A nanobody against a cyclophilin TM1367-like domain, round by round

The target is a cyclophilin TM1367-like domain-containing protein from an Acidobacteriota bacterium.

Target sequence: MAQSLTHKIKLIIGGLEFQAQLNDSKTARAVWKKLPLTERGQFWGEEIYFSIPVKEPPENPLEVVDKGTLAYWPPGNAMCIFWGPTPMSHGKECRPASPVNVIGEITSDLSLLKTLTNANVTVEKVE

Starting nanobody, numbered sequentially like the target: QVQLQESGGGLVQAGGSLRLSCAGSGRLSDLDQLAWFRQAPGKEREFVSSIFVGFGIPVYRDSVKGRFTIARDNAANAVYLQMNSLKPEDTAVYYCAAYESSVNTYYWGQGTQVTVSS

Backbone model:
């Protein structure tokens, strides 16, 4: 099953804007249907995670993801944003607490993620 | 501000069990994660297990899944690590840790030695 980046979204994280896209996975489509979302997220190393009103099973889950990945963590019904190592990581990899469904990616400059001081997140469709 | 004190370490034969305990001076339920790390001589400190407090979900390093169980007791203000089927490779100083997401920082205990003889 091919996954492509089809739905443009905007992330507002700690007051900073990032361009992103959701892929066409079943999980990503379920997230899309629930936008907009505004949640109080939590840092975990170079990751933010936050609960969302989406319940999806594992879908091609990965133990390691690329910088800039948007993911869904089934155990917590949570959306995740990665930009670097987590406490679970070996070296510089982005390693979730457990395997995640990749649902998209940030398409704009990632460097501002390192400057975040809070993890409040708004996820919106771009029309 | 939270201070953590580990106990329960010791010497055990391979295949044996130990239960580590960690008591907190502040309310552990106010923190974002409660975790165990370990450090073997000459190696970096490594993640072993945590509880994501808001979710109540335990997470384990692959090498300890099925052998170790993390649990917390809010009434005792404590977190535990039950370690079964111990192997010599589990030999390390085990650290209790508490995570505060707002400052992206772990607070560390002083550690307790676990030695598994072959």
């Amino acid at each position: 099953m091919a996954q492509s980046l089809t739905h443009k979204i905007k992330l507002i994280i700690g007051g900073l804007e990032f361009q992103a896209q959701l892929n066409d996975s079943k999980t990503a489509r379920a997230v899309w249907k629930k936008l907009p979302l505004t949640e109080r997220g939590q840092f975990w190393g170079e990751e933010i995670y936050f609960s969302i009103p989406v319940k999806e099973p594992p879908e091609n889950p990965l133990e390691v993801v690329d910088k800039g990945t948007l993911a869904y963590w089934p155990p917590g019904n949570a959306m995740c944003i990665f930009w670097g190592p987590t406490p679970m990581s070996h070296g510089k990899e982005c390693r979730p607490a457990s395997p995640v469904n990749v649902i998209g990616e940030i398409t704009s400059d990632l460097s501002l993620l390192k400057t975040l001081t809070n993890a409040n997140v708004t996820v919106e469709k771009v029309e | 501000q939270v201070q953590l004190q580990e106990s329960g370490g010791g010497l055990v034969q391979a295949g044996g069990s130990l239960r580590l305990s960690c008591a907190g001076s502040g309310r552990l339920s106010d923190l974002d994660q409660l975790a165990w790390f370990r450090q073997a001589p000459g190696k970096e400190r490594e993640f072993v297990s945590s509880i994501f407090v808001g979710f109540g979900i335990p997470v384990y390093r692959d090498s300890v899944k099925g052998r170790f169980t993390i649990a917390r007791d809010n009434a005792a203000n404590a977190v535990y690590l039950q370690m079964n089927s111990l192997k010599p490779e589990d030999t390390a100083v085990y650290y209790c840790a508490a995570y505060e997401s707002s400052v992206n920082t772990y607070y560390w205990g002083q550690g307790t030695q676990v030695t598994v003889s072959s």

All structures and changes in binding here are predictions, not measurements.

Round 1. What happens with tyrosine in place of the nanobody's Gln33 and phenylalanine in place of its Asn104? Gln33, in the CDR1 loop, hydrogen-bonds to target Trp44. Asn104, in CDR3, touches target Phe43 and hydrogen-bonds to the Gly45 backbone.

Result: The pair is predicted to be severely damaging. No reliable pose emerges. The bulky rings may not fit, though neither can be blamed alone.

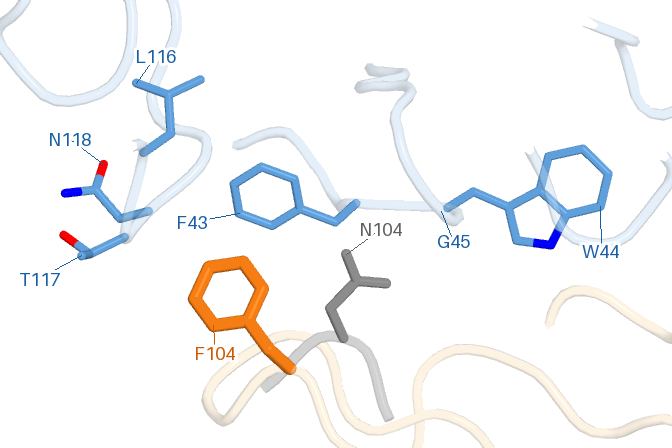
Phenylalanine (orange) in place of Asn104 (gray), with target residues including Phe43, Trp44 and Gly45 in blue. Dashes in these pictures mark polar contacts in a single prediction; the text goes by what most predictions agree on, which may be fewer bonds.

Round 2. What about only leucine in place of Asn104, beside target Phe43 and Gly45?

Result: It ranks lower than the parent, the best design so far. Leucine still touches Phe43, but its hydrocarbon side chain cannot hydrogen-bond to Gly45, which likely explains the drop.

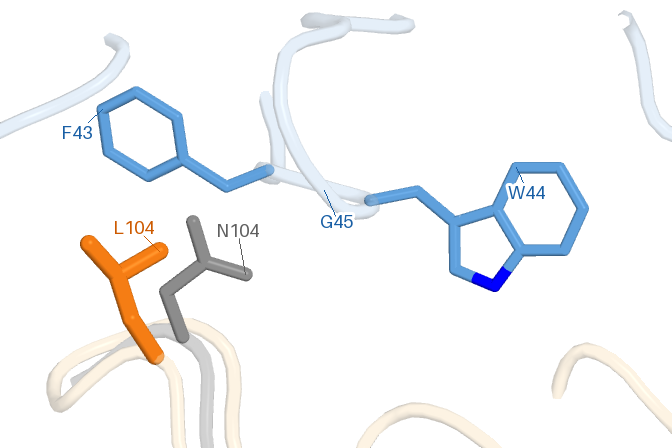
Leucine in place of Asn104, near target Phe43, Trp44 and Gly45.

Round 3. How do leucine in place of Val59, phenylalanine in place of Tyr99 and isoleucine in place of Tyr106 fare? Val59, in CDR2, touches target Ala97. The CDR3 tyrosines hydrogen-bond to the target's Phe43 backbone and Trp44, respectively.

Result: The predicted effect is strongly negative. All three new side chains touch the target, but both hydrogen bonds vanish. The missing hydroxyls may contribute, although no substitution is isolated.

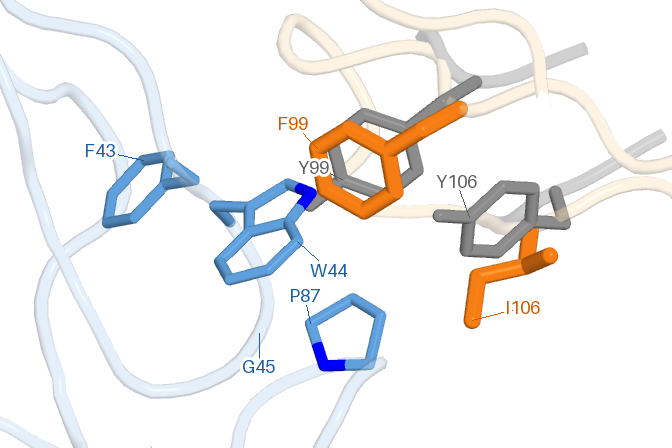
Phenylalanine in place of Tyr99 and isoleucine in place of Tyr106, near target Phe43, Trp44 and Pro87.

Round 4. What does glutamate do in place of Gln33, which lies against target Trp44 and hydrogen-bonds to it?

Result: It is predicted to be neutral, and the parent stays. The similarly shaped glutamate keeps both interactions, which may be why, although nanobody Tyr99 and Asn104 lose contact with target Phe43.

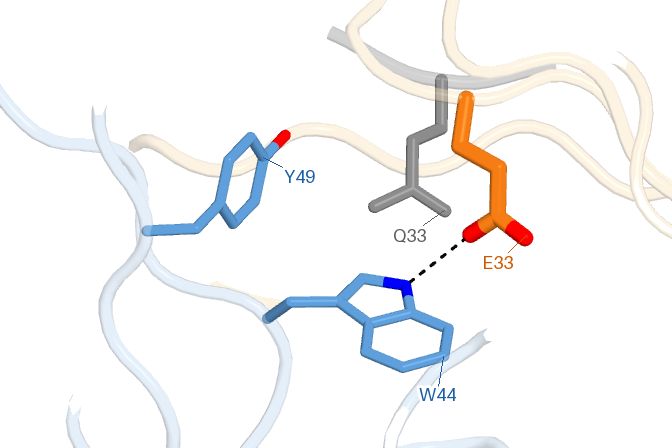
Glutamate in place of Gln33, near target Trp44 and Tyr49.

Round 5. What comes of leucine in place of Ser101? This CDR3 serine touches target Gln42 and hydrogen-bonds to the Phe43 backbone.

Result: The substitution is computed to be highly unfavorable, leaving no dependable pose. A small polar side chain probably suits this spot close to the target's backbone.

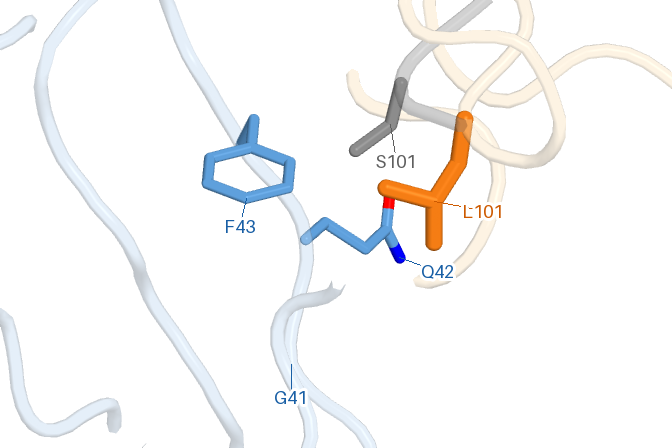
Leucine in place of Ser101, near target Gly41, Gln42 and Phe43.

Round 6. How does leucine fare in place of Phe55, a CDR2 residue resting against target Tyr49, Trp73 and Gly76?

Result: It is predicted to be beneficial, and this design becomes the parent. Leucine keeps only the Gly76 contact, while nanobody Gln33 leaves target Trp44 to hydrogen-bond with Tyr49 and the Phe43 backbone. Nanobody Tyr99 loses its bond to that backbone. The smaller side chain may let neighboring loops settle differently.

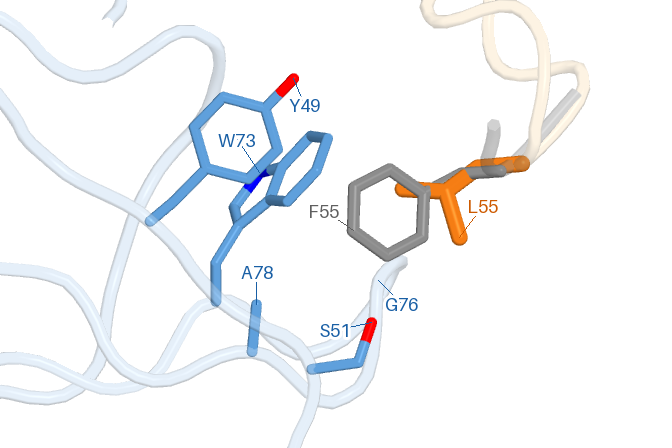
Leucine in place of Phe55, near target Tyr49, Trp73 and Gly76.

Round 7. What does glutamate in place of Gln33 do now that the glutamine bonds to target Phe43 and Tyr49?

Result: The design ranks far lower. Glutamate trades those bonds for a hydrogen bond and packing with target Trp44. Unlike glutamine's amide, its carboxylate cannot donate hydrogen bonds, which may matter more in this parent.

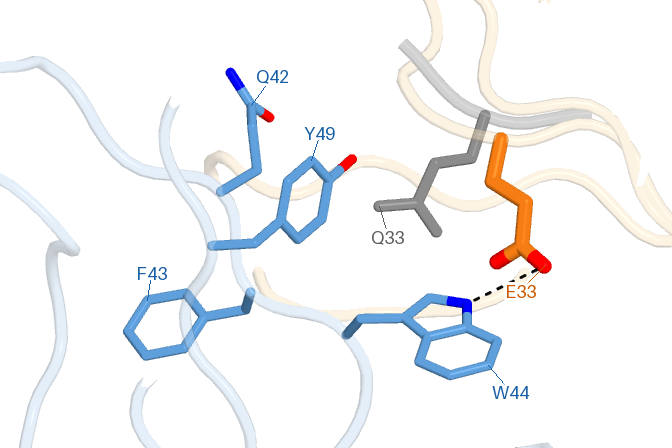
Glutamate in place of Gln33, near target Phe43, Trp44 and Tyr49.

Round 8. What if asparagine in place of Asp32 accompanies glutamate in place of Gln33? These CDR1 neighbors hydrogen-bond to the target, Asp32 to Gln42 and Gln33 to Phe43 and Tyr49.

Result: Together they are predicted to be deleterious. Asn32 keeps a bond to Gln42, Glu33 turns to target Trp44, and the nanobody shifts. Its Leu55 and framework Phe47 lose packing, a plausible cost.

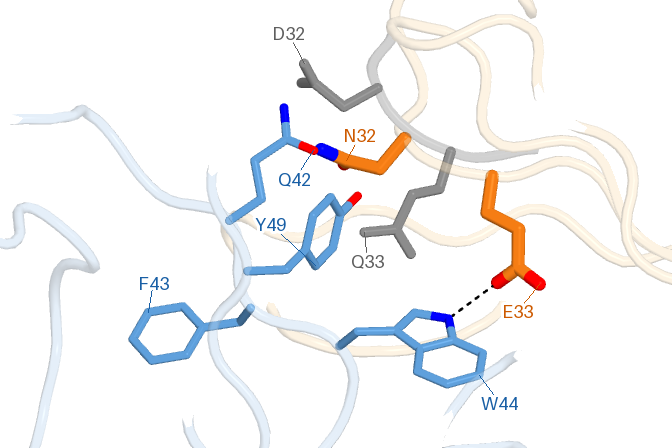
Asparagine in place of Asp32 and glutamate in place of Gln33, near target Gln42, Trp44 and Tyr49.

Round 9. What follows from valine in place of Ile57, which sits in CDR2 against target Trp73 and Pro75?

Result: The predicted effect is negative. Valine, one carbon smaller, keeps both contacts, but the pose moves and nanobody Gln33 loses its hydrogen bonds. The cost may therefore be indirect.

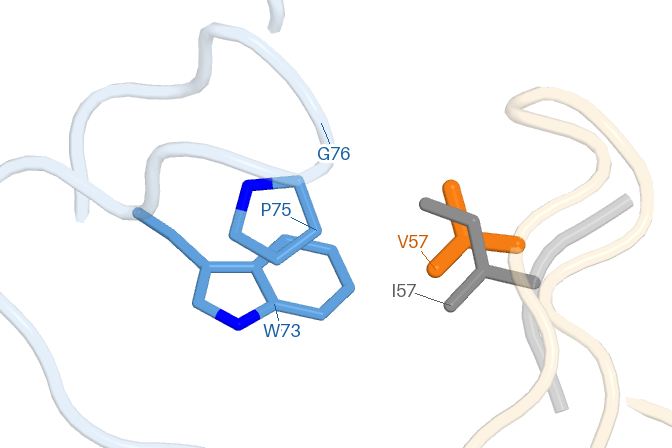
Valine in place of Ile57, near target Trp73, Pro75 and Gly76.

Round 10. How about glutamate in place of Gln33 with isoleucine in place of Val59? Gln33 bonds to target Phe43 and Tyr49, and Val59 now touches target Met88 and Ala97.

Result: This pair is computed to be very unfavorable. The nanobody shifts, Glu33 goes to target Trp44, and Ile59 exchanges valine's partners for target Trp73. Glutamate alone already ranks far lower in this parent, so isoleucine's share is unclear.

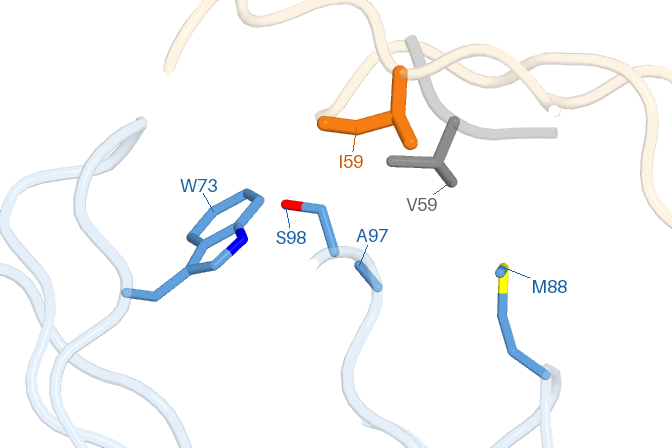
Isoleucine in place of Val59, near target Trp73, Met88 and Ala97.

Round 11. What happens with asparagine in place of Asp32 and leucine in place of Gln33, residues that together hydrogen-bond to target Gln42, Phe43 and Tyr49?

Result: The combination is predicted to be strongly deleterious, and its pose is uncertain. Leucine cannot supply the side-chain hydrogen bonds that glutamine and glutamate make, a possible cause.

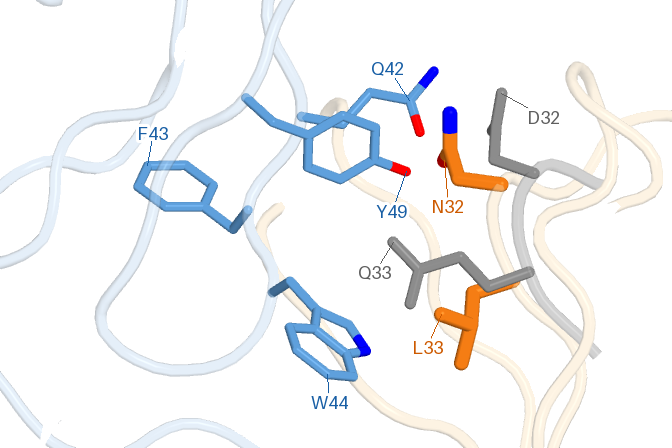
Asparagine in place of Asp32 and leucine in place of Gln33, near target Gln42, Phe43 and Tyr49.

Round 12. What does asparagine alone do in place of Asp32, which touches and hydrogen-bonds to target Gln42?

Result: It ranks lower. The packing survives but the bond does not, perhaps because a neutral amide is a weaker acceptor than a carboxylate.

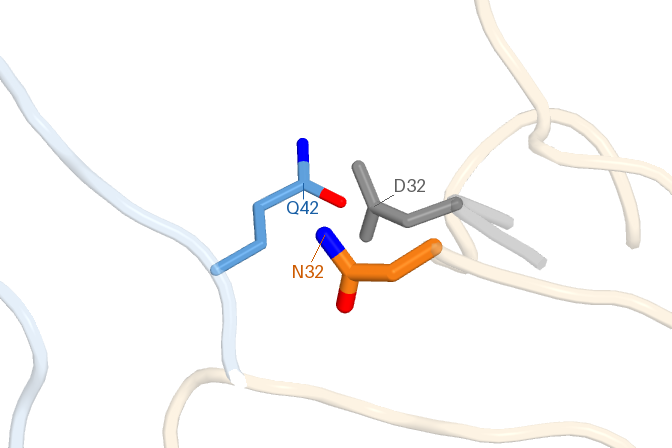
Asparagine in place of Asp32, near target Gln42.

Round 13. How do glutamate in place of Gln33, valine in place of Ile57 and histidine in place of Tyr99 combine? Gln33 bonds to target Phe43 and Tyr49, Ile57 touches target Trp73 and Pro75, and Tyr99 only grazes target Gln42 and Phe43.

Result: The trio is predicted to be advantageous and joins Leu55 in the parent. Glu33 hydrogen-bonds to target Trp44, both Glu33 and His99 lie against that ring, and Val57 keeps isoleucine's contacts. Nanobody Ser101 regains its backbone bond to target Phe43. The first two substitutions each rank lower alone in the same parent, so histidine may help accommodate them, but it is never tested by itself.

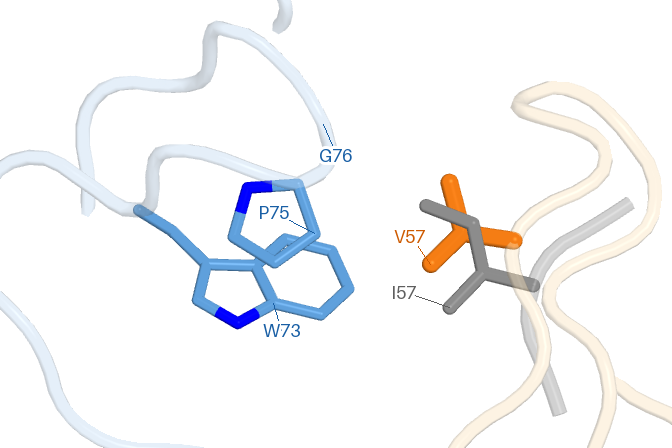
Valine in place of Ile57, near target Trp73, Pro75 and Gly76.

Round 14. What about leucine in place of Glu100, a CDR3 residue with no lasting target contact?

Result: It is computed to be unfavorable. Leucine makes no consistent contact either, but nanobody Tyr106 loses its bond to target Trp44, and Asp32 switches its bond from target Gln42 to Tyr49. Glu100 may help shape the loop.

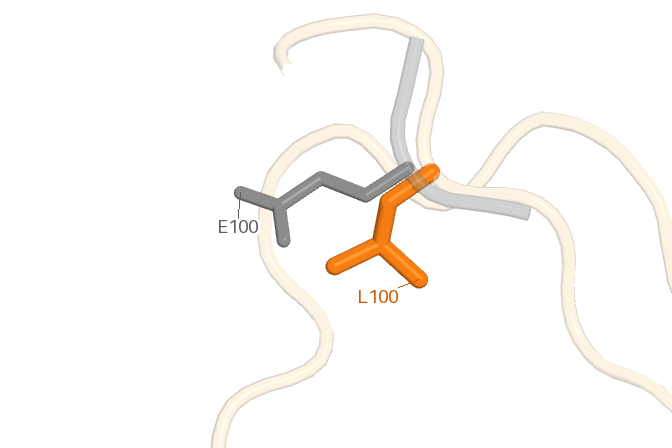
Leucine in place of Glu100, with no target residue close enough to show.

Round 15. What comes of lysine in place of Leu55 and phenylalanine in place of Tyr106? Leu55 now touches target Tyr49, Trp73 and Gly76, while Tyr106 bonds to target Trp44 and rests on Pro87.

Result: The design ranks much lower. Lysine keeps Gly76 and hydrogen-bonds to target Asn77 but leaves both aromatic rings, while phenylalanine retains only Pro87. A charge probably suits the aromatic patch poorly, though either substitution could be responsible.

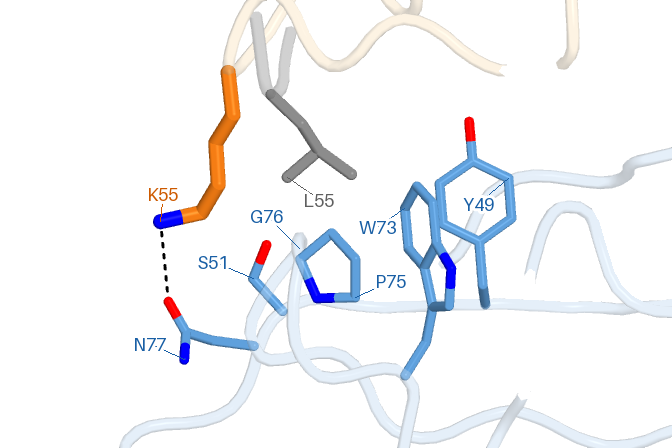
Lysine in place of Leu55, near target Tyr49, Trp73, Gly76 and Asn77.

Round 16. How does asparagine in place of Asp32 fare with alanine in place of Pro58? Asp32 touches and bonds to target Gln42, while Pro58, in CDR2, has no persistent target contact.

Result: The predicted effect is positive, and both are kept. Asn32 still touches Gln42 and now hydrogen-bonds to target Tyr49 and the Phe43 backbone, although nanobody Tyr106 loses its bond to target Trp44. Ala58 makes no steady contact. The amide's ability to donate bonds may help here, but its effect cannot be separated from removing the rigid proline.

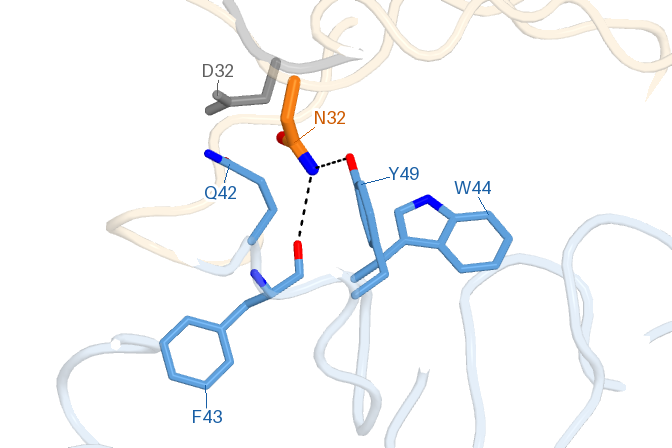
Asparagine in place of Asp32, near target Gln42, Phe43 and Tyr49.

This design is the best overall and ranks far higher than the start, with a confidently predicted interface. It carries Asn32, Glu33, Leu55, Val57, Ala58 and His99.

Final sequence: QVQLQESGGGLVQAGGSLRLSCAGSGRLSDLNELAWFRQAPGKEREFVSSIFVGLGVAVYRDSVKGRFTIARDNAANAVYLQMNSLKPEDTAVYYCAAHESSVNTYYWGQGTQVTVSS

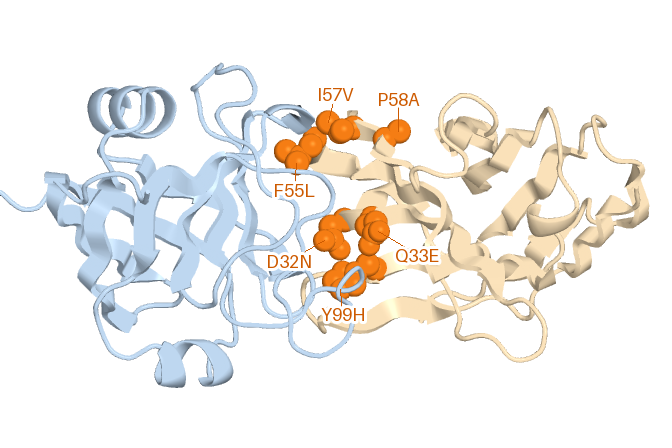
The final complex, with the target pale blue, the nanobody pale orange and the side chains that differ from the start as orange spheres.

The predictions favor polar side chains along the target's Gln42 to Gly45 stretch. On the nanobody, that means a small serine at 101 and asparagine at 104 for backbone hydrogen bonds, and glutamate at 33 with histidine at 99 against target Trp44. Glu33, Asn32 and Val57 are favored only in particular combinations.

Elsewhere they favor hydrophobic packing: nanobody Phe52, Leu55, Val57 and Val59 around target Trp73, with Phe47 on target Met88 and Tyr106 on target Pro87. They argue against leucine at nanobody positions 100, 101 or 104. Less certainly, since these changes come only in combinations, they also disfavor tyrosine or leucine at 33, lysine at 55 and replacing Tyr106.